Binder edits against the LPS export protein LptC

The target is the LPS export ABC transporter periplasmic protein LptC from Aquificota.

Target sequence: MLRSLLISLMIIFASYMLRAYVDSFEPTGGEEKIVNRLEGVTIRSYGKGGIEWTIKGRSLEVVGKDVLLKGAELISEEATIRAGEVYIDRNTGKGELLGGIELTSKDLVAKSQRAYMDLREGRFYGDGRIELREGDKKVEGYGFEIRLKPMRVIISKARVNIE

Starting minibinder sequence: QTVKALRDLGNGNMEIFLRKDGKKEVHWFNLGDEDFDYDKFIEDFIKELPEDLAEIAQEVYDEFKEEVDGELTQDEAKELLRKIAAALAAQ

Structure prediction before any mutation:
């Protein structure tokens, strides 16, 4: 009898502590799903190497598992990328940049109309036109891959111009 | 004046939403399937917090580490993030 009472109290206490702990992490309101639309948002993304990205947008909208940013700026230690629109899969950090892209790193500027990205790998790639400038050198081409760690740019069909 | 929420997005991904002084910040944690340096991971998150929130988070981290032997596991890192979020939400 006493042993059963003590076991019951421990179960009740453990259940209460677990419930209180979980409630302290969950949003209030019960049905608060996701903030669907934000203006002037900053996202900080953390991964294997610590803080990897600071992502800023004029607006943020949640579309299923994806996040859509308009007027986007993706900032890392190695580079800053600006795009008209950015789609990011929240679970993978993979996505797409649209509406004109400008990547800036030290003296390097890369421009394209669209790219695919893998934020966790620091990788940006596409099959379209790219323009790369470094000082007075200009490289144009079709098909590209940009990696940030270490900085490496590959252009598949390239032409080099010096201005 | 501060709204703080933690979401477990699944697959080891977690999200903390903070609003402080009118600024909206989202912190995405990509814990992944790979084992990595979770102590550094938590320390880098704490460095990104405003000073008053960082002090609270650091205290939680220090207390948690007294109960953990060695490096944090992924499950311990998730539990620690939950504790930090709870402490921040109490402000």
């Amino acid at each position: 009898m006493l042993r059963s009472l003590l076991i019951s109290l421990m179960i009740i206490f453990a259940s209460y502590m677990l419930r209180a702990y979980v409630d302290s992490f969950e949003p209030t309101g019960g049905e608060e799903k996701i903030v669907n639309r934000l203006e002037g948002v900053t996202i900080r993304s953390y991964g294997k190497g610590g803080i990897e990205w600071t992502i800023k947008g004029r607006s943020l909208e949640v579309v299923g598992k994806d996040v859509l940013l308009k007027g986007a700026e993706l900032i890392s230690e190695e580079a800053t990328i600006r795009a008209g629109e950015v789609y990011i899969d929240r679970n993978t950090g993979k996505g797409e940049l649209l509406g004109g892209i400008e990547l800036t790193s030290k003296d390097l500027v890369a421009k394209s109309q669209r790219a695919y990205m893998d934020l966790r790998e620091g990788r940006f790639y596409g099959d379209g036109r790219i323009e790369l400038r470094e000082g007075d050198k200009k490289v144009e081409g079709y098909g590209f891959e940009i990696r940030l760690k270490p900085m490496r740019v590959i252009i598949s069909k390239a032409r080099v111009n010096i201005e | 004046q501060t709204v703080k929420a933690l979401r477990d997005l699944g697959n080891g991904n977690m999200e903390i939403f903070l609003r402080k002084d009118g600024k909206k910040e989202v912190h995405w944690f990509n814990l992944g399937d790979e084992d990595f340096d979770y102590d550094k991971f938590i320390e880098d998150f704490i460095k990104e917090l405003p000073e008053d929130l960082a002090e609270i988070a650091q205290e939680v981290y220090d207390e948690f580490k007294e109960e953990v032997d060695g490096e944090l596991t992924q499950d311990e890192a998730k539990e620690l993030l939950r504790k930090i979020a709870a402490a921040l939400a109490a402000q």

All structures and binding changes described here are computed predictions, not measurements.

Trial 1 puts aspartate in place of His27, on the binder's third strand. The histidine lies against target Arg44 and Tyr46 and hydrogen-bonds to the tyrosine. The variant shows much poorer predicted binding, so the starting design stays. No reliable pose emerges, but aspartate probably cannot cover those side chains as the ring does.

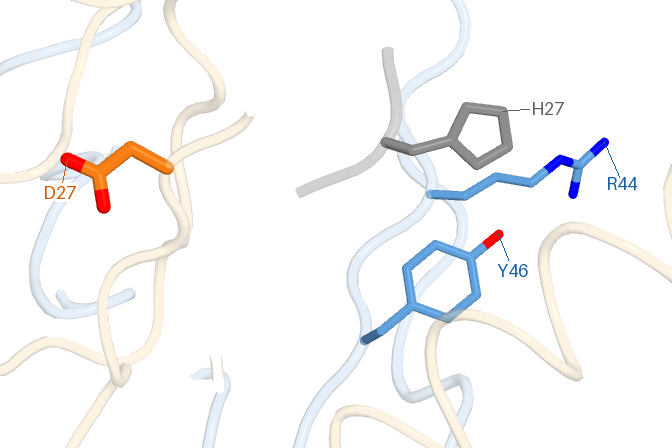
Aspartate (orange) in place of His27 (gray), laid onto the earlier pose, with target Arg44 and Tyr46 (blue). Dashes in these pictures mark polar contacts in a single prediction; the text goes by what most predictions agree on, which may be fewer bonds.

Trial 2 puts valine in place of Arg7, a first-strand residue with no steady target contact. The modelled complex appears about as stable as before, and the edit is dropped. The pose shifts and valine only grazes target Arg90, so there seems little to gain or lose.

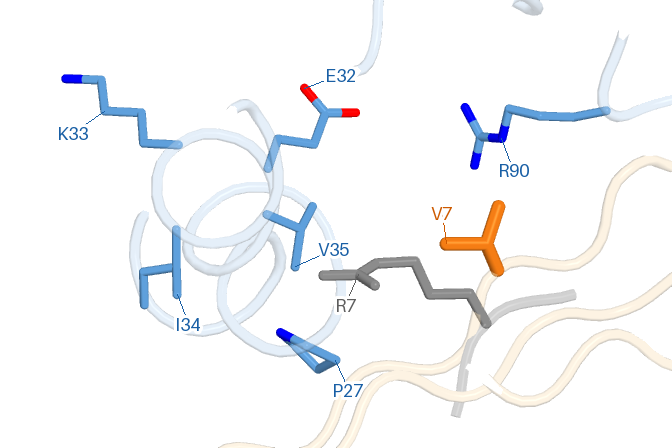
Valine in place of Arg7, with target Ile34, Val35 and Arg90.

Trial 3 puts isoleucine in place of Asn30, on the third strand. The asparagine pairs backbones with target Tyr46, and its side chain hydrogen-bonds to that backbone and to target Ser45 and Arg120. Binding is expected to be greatly diminished, and the edit is discarded. The binder has no dependable pose; perhaps a side chain that branches next to the backbone fits this polar spot badly.

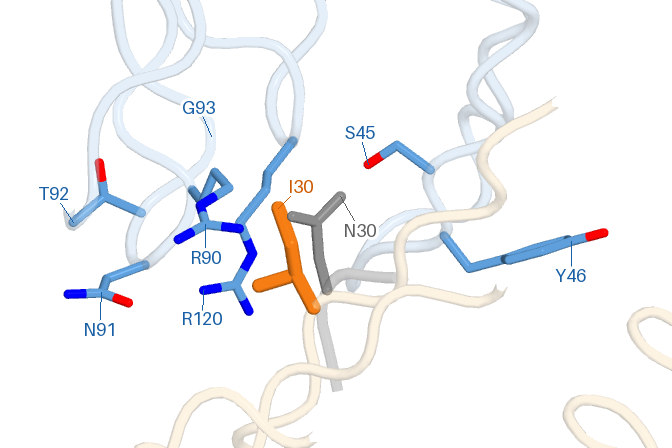
Isoleucine in place of Asn30, with target Ser45, Tyr46 and Arg120.

Trial 4 puts asparagine in place of Lys24 and isoleucine in place of Val26, both on the third strand. The lysine touches target Leu38 and the valine target Ile43, while their backbones pair with the target strand at Thr42 and Arg44. With both applied, predicted binding is greatly enhanced, and this becomes the best design so far. The old contacts survive in a shifted pose. Both new residues reach target Val41, and the asparagine hydrogen-bonds to the backbone of target Glu39. Together they probably secure the strand pairing, though their shares cannot be separated.

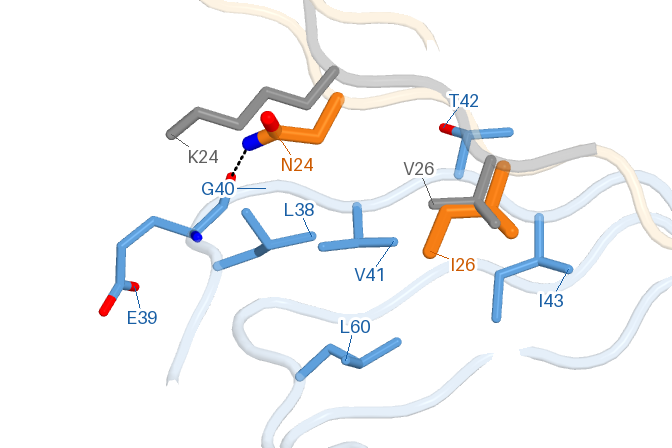
Asparagine in place of Lys24 and isoleucine in place of Val26, with target Leu38, Glu39, Val41 and Ile43.

Trial 5 puts valine in place of Ile26, which touches target Val41 and Ile43, and tyrosine in place of Phe41, a first-helix residue resting on target Tyr46 and Gly47. Computed binding deteriorates, and neither edit is kept. Tyrosine holds the same partners, but valine misses target Val41, and binder Asn13 and Asn30 lose hydrogen bonds. Looser packing or the added hydroxyl could be responsible.

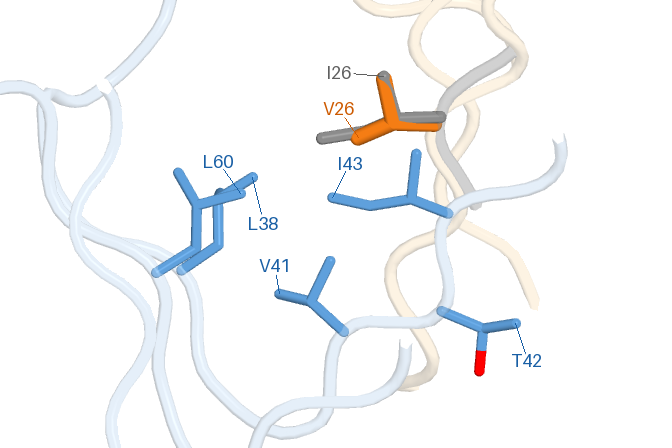
Valine in place of Ile26, with target Val41, Thr42 and Ile43.

Trial 6 puts aspartate in place of Asn13 and leucine in place of Glu25. The second-strand asparagine hydrogen-bonds to the backbone of target Asn91, and the third-strand glutamate forms a salt bridge with target Arg44. Predicted affinity worsens sharply, and both edits are dropped. No trustworthy pose results. Aspartate lacks the amide's hydrogen-bond donor and leucine has no charge, so either loss may matter.

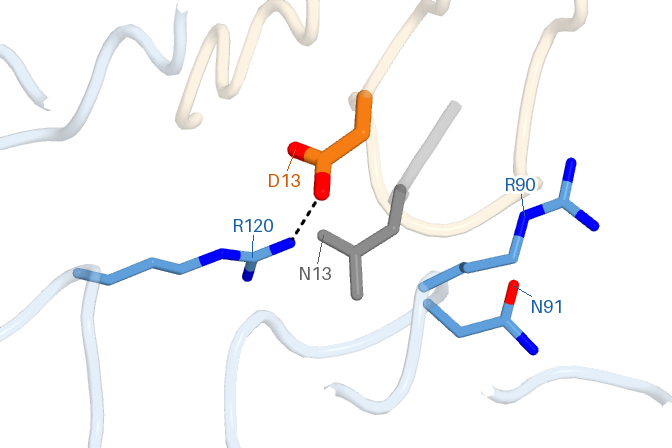
Aspartate in place of Asn13, with target Arg90, Asn91 and Arg120.

Trial 7 puts valine in place of Trp28, whose rings spread from the third strand over target Ile43, Ser45, Val67, Ile88 and Arg90. The variant shows poorer predicted binding, so tryptophan stays. Backbone pairing persists, but the binder moves, valine touches target Ile12 instead, and binder Glu15 loses its salt bridge to target Arg90. Valine is probably too small for this broad, largely nonpolar patch.

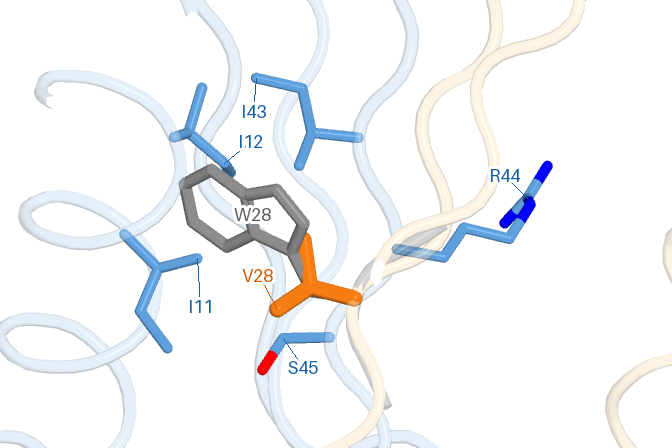
Valine in place of Trp28, the old binder laid onto the new pose, with target Ile12, Ile43 and Ser45.

Trial 8 puts alanine in place of Asp44, a first-helix residue that only brushes target Tyr46 and Gly50. The modelled complex appears more stable than that of the best design so far, and the edit is carried forward. The pose adjusts and alanine settles against both residues. A methyl group likely suits this snug spot better than a carboxylate, which prefers to stay in water.

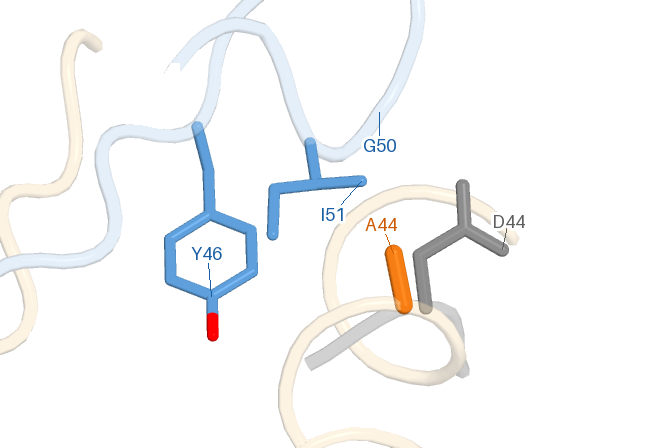
Alanine in place of Asp44, with target Tyr46, Gly50 and Ile51.

Trial 9 puts phenylalanine in place of Asn30, the hydrogen-bond partner of target Ser45, Tyr46 and Arg120. Binding is expected to be essentially unaltered, and asparagine stays. The ring lies against target Ser45, Gly93 and Arg120, backbone pairing holds, and binder Glu34 gains a salt bridge with target Lys48. These gains may offset the lost side-chain hydrogen bonds.

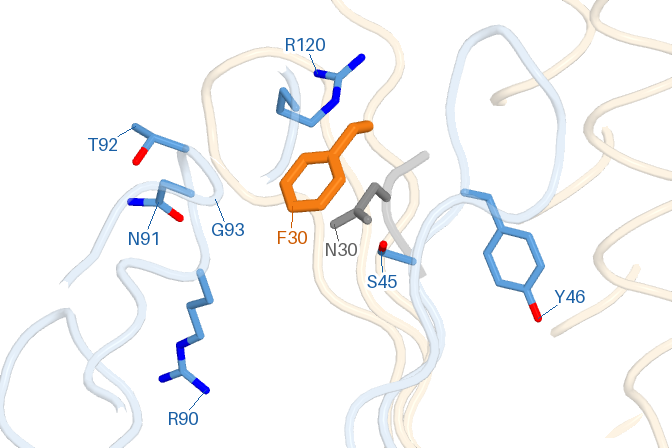
Phenylalanine in place of Asn30, with target Ser45, Gly93 and Arg120.

Trial 10 puts arginine in place of Glu48, a first-helix residue that touches target Tyr46 and Ile51 and forms a salt bridge with target Arg44. With this edit, predicted binding is greatly reduced, so glutamate stays. The arginine pairs with target Glu52 but brings positive charge close to target Arg44. Repulsion plausibly drives the shift in pose, in which binder Asn30 loses its side-chain hydrogen bonds.

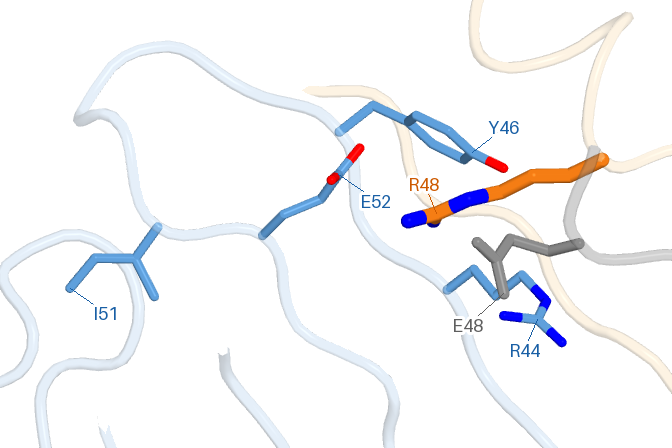
Arginine in place of Glu48, with target Arg44, Tyr46 and Glu52.

Trial 11 puts phenylalanine in place of Met14 and glycine in place of Asn24. The second-strand methionine has no steady target contact, while the asparagine side chain engages target Leu38, Glu39 and Val41. Computed binding deteriorates greatly, and both edits are discarded. Glycine retains only the backbone bond to target Thr42, and phenylalanine makes no lasting contact. Losing the asparagine is a likely cause, although the new ring could also disturb the binder's fold.

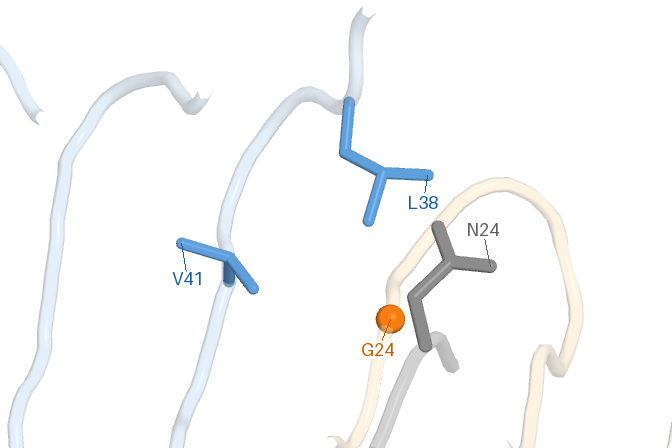
Glycine in place of Asn24, the old binder laid onto the new pose, with target Leu38 and Val41.

Trial 12 puts valine in place of Ala5, a first-strand residue without steady target contact, and tyrosine in place of Glu48, the salt-bridge partner of target Arg44. Predicted affinity is roughly maintained, and neither edit is adopted. Valine stays off the interface, while tyrosine rests on target Arg44 and Ile51. Aromatic packing may be able to stand in for the salt bridge.

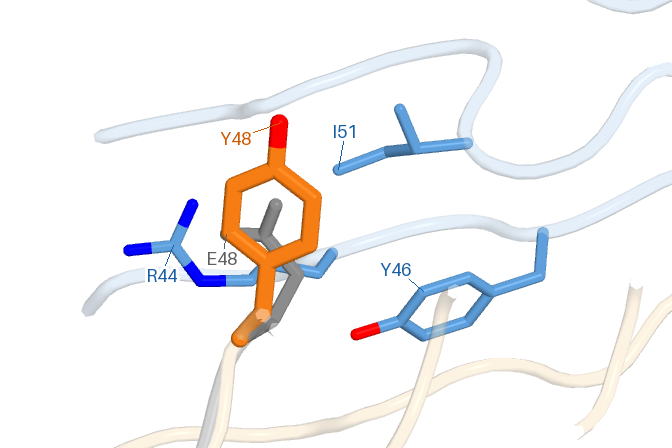
Tyrosine in place of Glu48, the old binder laid onto the new pose, with target Arg44, Tyr46 and Ile51.

Trial 13 puts glutamine in place of Ala86, on the third helix, with no regular partner on the target. The modelled complex appears about as stable as before, and alanine stays. Glutamine finds no partner either, which probably explains the result.

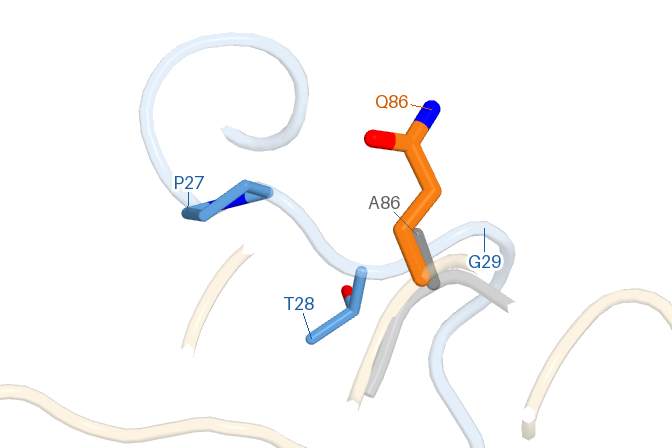
Glutamine in place of Ala86, with target Pro27, Thr28 and Gly29.

Trial 14 puts leucine in place of Asn30, whose amide bonds to target Ser45, Tyr46 and Arg120. Binding is expected to be greatly diminished, and the edit is dropped. Leucine keeps the backbone pairing and touches target Arg120, but the side-chain hydrogen bonds vanish. Like isoleucine, it is branched and nonpolar, so this site may prefer a flat group such as an amide or a ring.

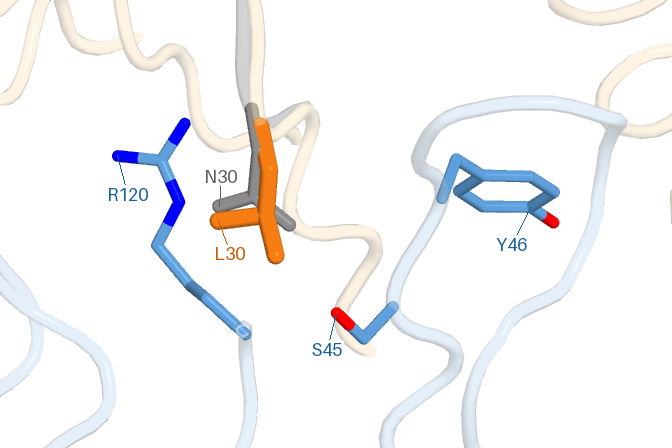
Leucine in place of Asn30, with target Ser45, Tyr46 and Arg120.

Trial 15 puts isoleucine in place of Leu6, a first-strand residue with no lasting target contact. With this edit, predicted binding is about the same, and leucine stays. Isoleucine also leaves the target alone, so this conservative swap probably matters little to the interface.

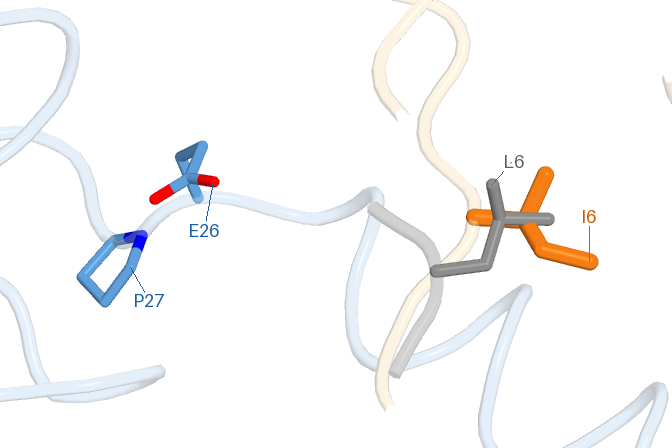
Isoleucine in place of Leu6, with target Glu26 and Pro27.

Trial 16 puts glycine in place of Asn24, which engages target Leu38, Glu39, Val41 and Thr42, and tyrosine in place of Phe29, a third-strand neighbour of target Tyr46. Computed binding deteriorates greatly, and neither edit is kept. Tyrosine preserves that contact, but glycine makes only a backbone bond to target Glu39. The binder shifts, and its Ile26 no longer pairs with target Arg44. As in trial 11, flexible glycine may loosen the strand, though neither trial isolates it.

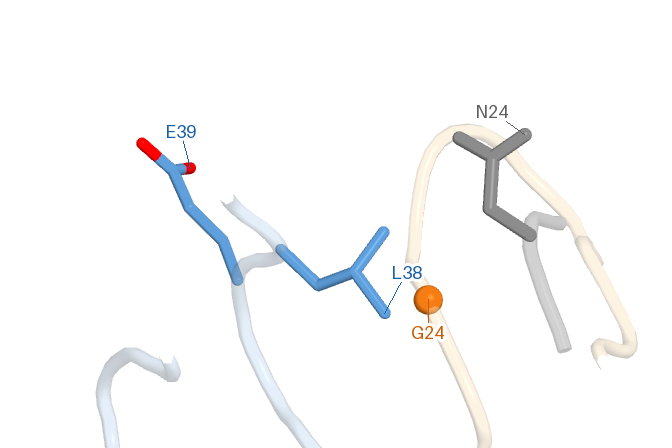
Glycine in place of Asn24, the old binder laid onto the new pose, with target Leu38 and Glu39.

Trial 17 puts threonine in place of Phe36, a loop residue against target Gly47 and Lys48, and methionine in place of Phe41, which covers target Tyr46 and Gly47. Predicted affinity improves, and both edits are carried forward. Threonine touches only target Lys48, and methionine keeps both partners. In the shifted pose, binder Leu9 and Asn13 gain hydrogen bonds to target Asn91 and Arg120 respectively, while binder Asn30 loses those of its side chain. Less bulk may let the binder settle better, but the contacts do not clearly explain the gain.

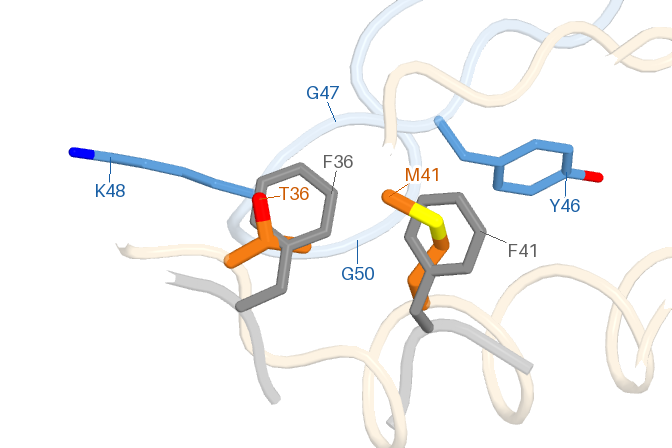
Threonine in place of Phe36 and methionine in place of Phe41, with target Tyr46, Gly47 and Lys48.

Trial 18 puts glutamate in place of Trp28, which covers the patch around target Ile43, Val67 and Ile88, and glycine in place of Phe29, which leans on target Tyr46. The variant shows much poorer predicted binding and is set aside. Glutamate keeps the backbone pairing but otherwise touches only target Ser45, glycine hardly reaches the tyrosine, and binder Leu9 and Asn13 lose their hydrogen bonds. Removing both rings probably strips away central nonpolar packing.

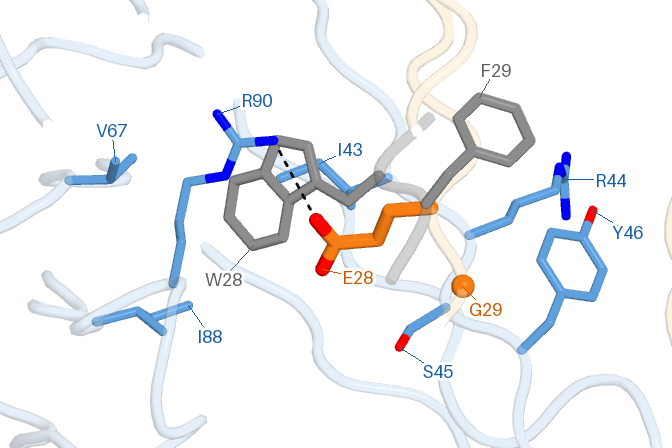
Glutamate in place of Trp28 and glycine in place of Phe29, with target Ile43, Ser45, Tyr46, Val67 and Ile88.

The best design overall comes from trial 17. It carries Asn24, Ile26, Thr36, Met41 and Ala44, and is predicted to bind far better than the start, with a confidently modelled interface.

Final sequence: QTVKALRDLGNGNMEIFLRKDGKNEIHWFNLGDEDTDYDKMIEAFIKELPEDLAEIAQEVYDEFKEEVDGELTQDEAKELLRKIAAALAAQ

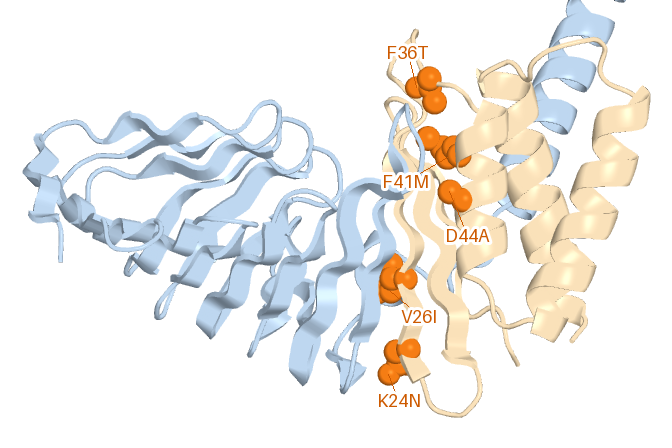
The whole final complex, with the target pale blue, the binder pale orange and side chains that differ from the start as orange spheres.

Against this target, the predictions favor a binder strand that pairs with the target backbone at Thr42, Arg44 and Tyr46. Along that binder strand they favor asparagine at 24 together with isoleucine at 26, histidine at 27, and a large aromatic at 28 over the nonpolar patch. Position 29 keeps a ring against target Tyr46, and position 30 suits a flat amide or phenyl group. Around this core, the best design retains polar links from binder Asn13, Glu15 and Glu25 to target Asn91, Arg90 and Arg44 respectively.

On the binder's first helix, the predictions favor small, nonpolar alanine at 44, methionine at 41 together with threonine at loop position 36, and glutamate at 48, where tyrosine also seems tolerated. They disfavor aspartate at 27, a small side chain at 28, leucine or isoleucine at 30, and positive charge at 48 beside target Arg44. On the less certain evidence of paired edits, they also disfavor glycine at 24 or 29, glutamate at 28, and aspartate at 13 combined with leucine at 25.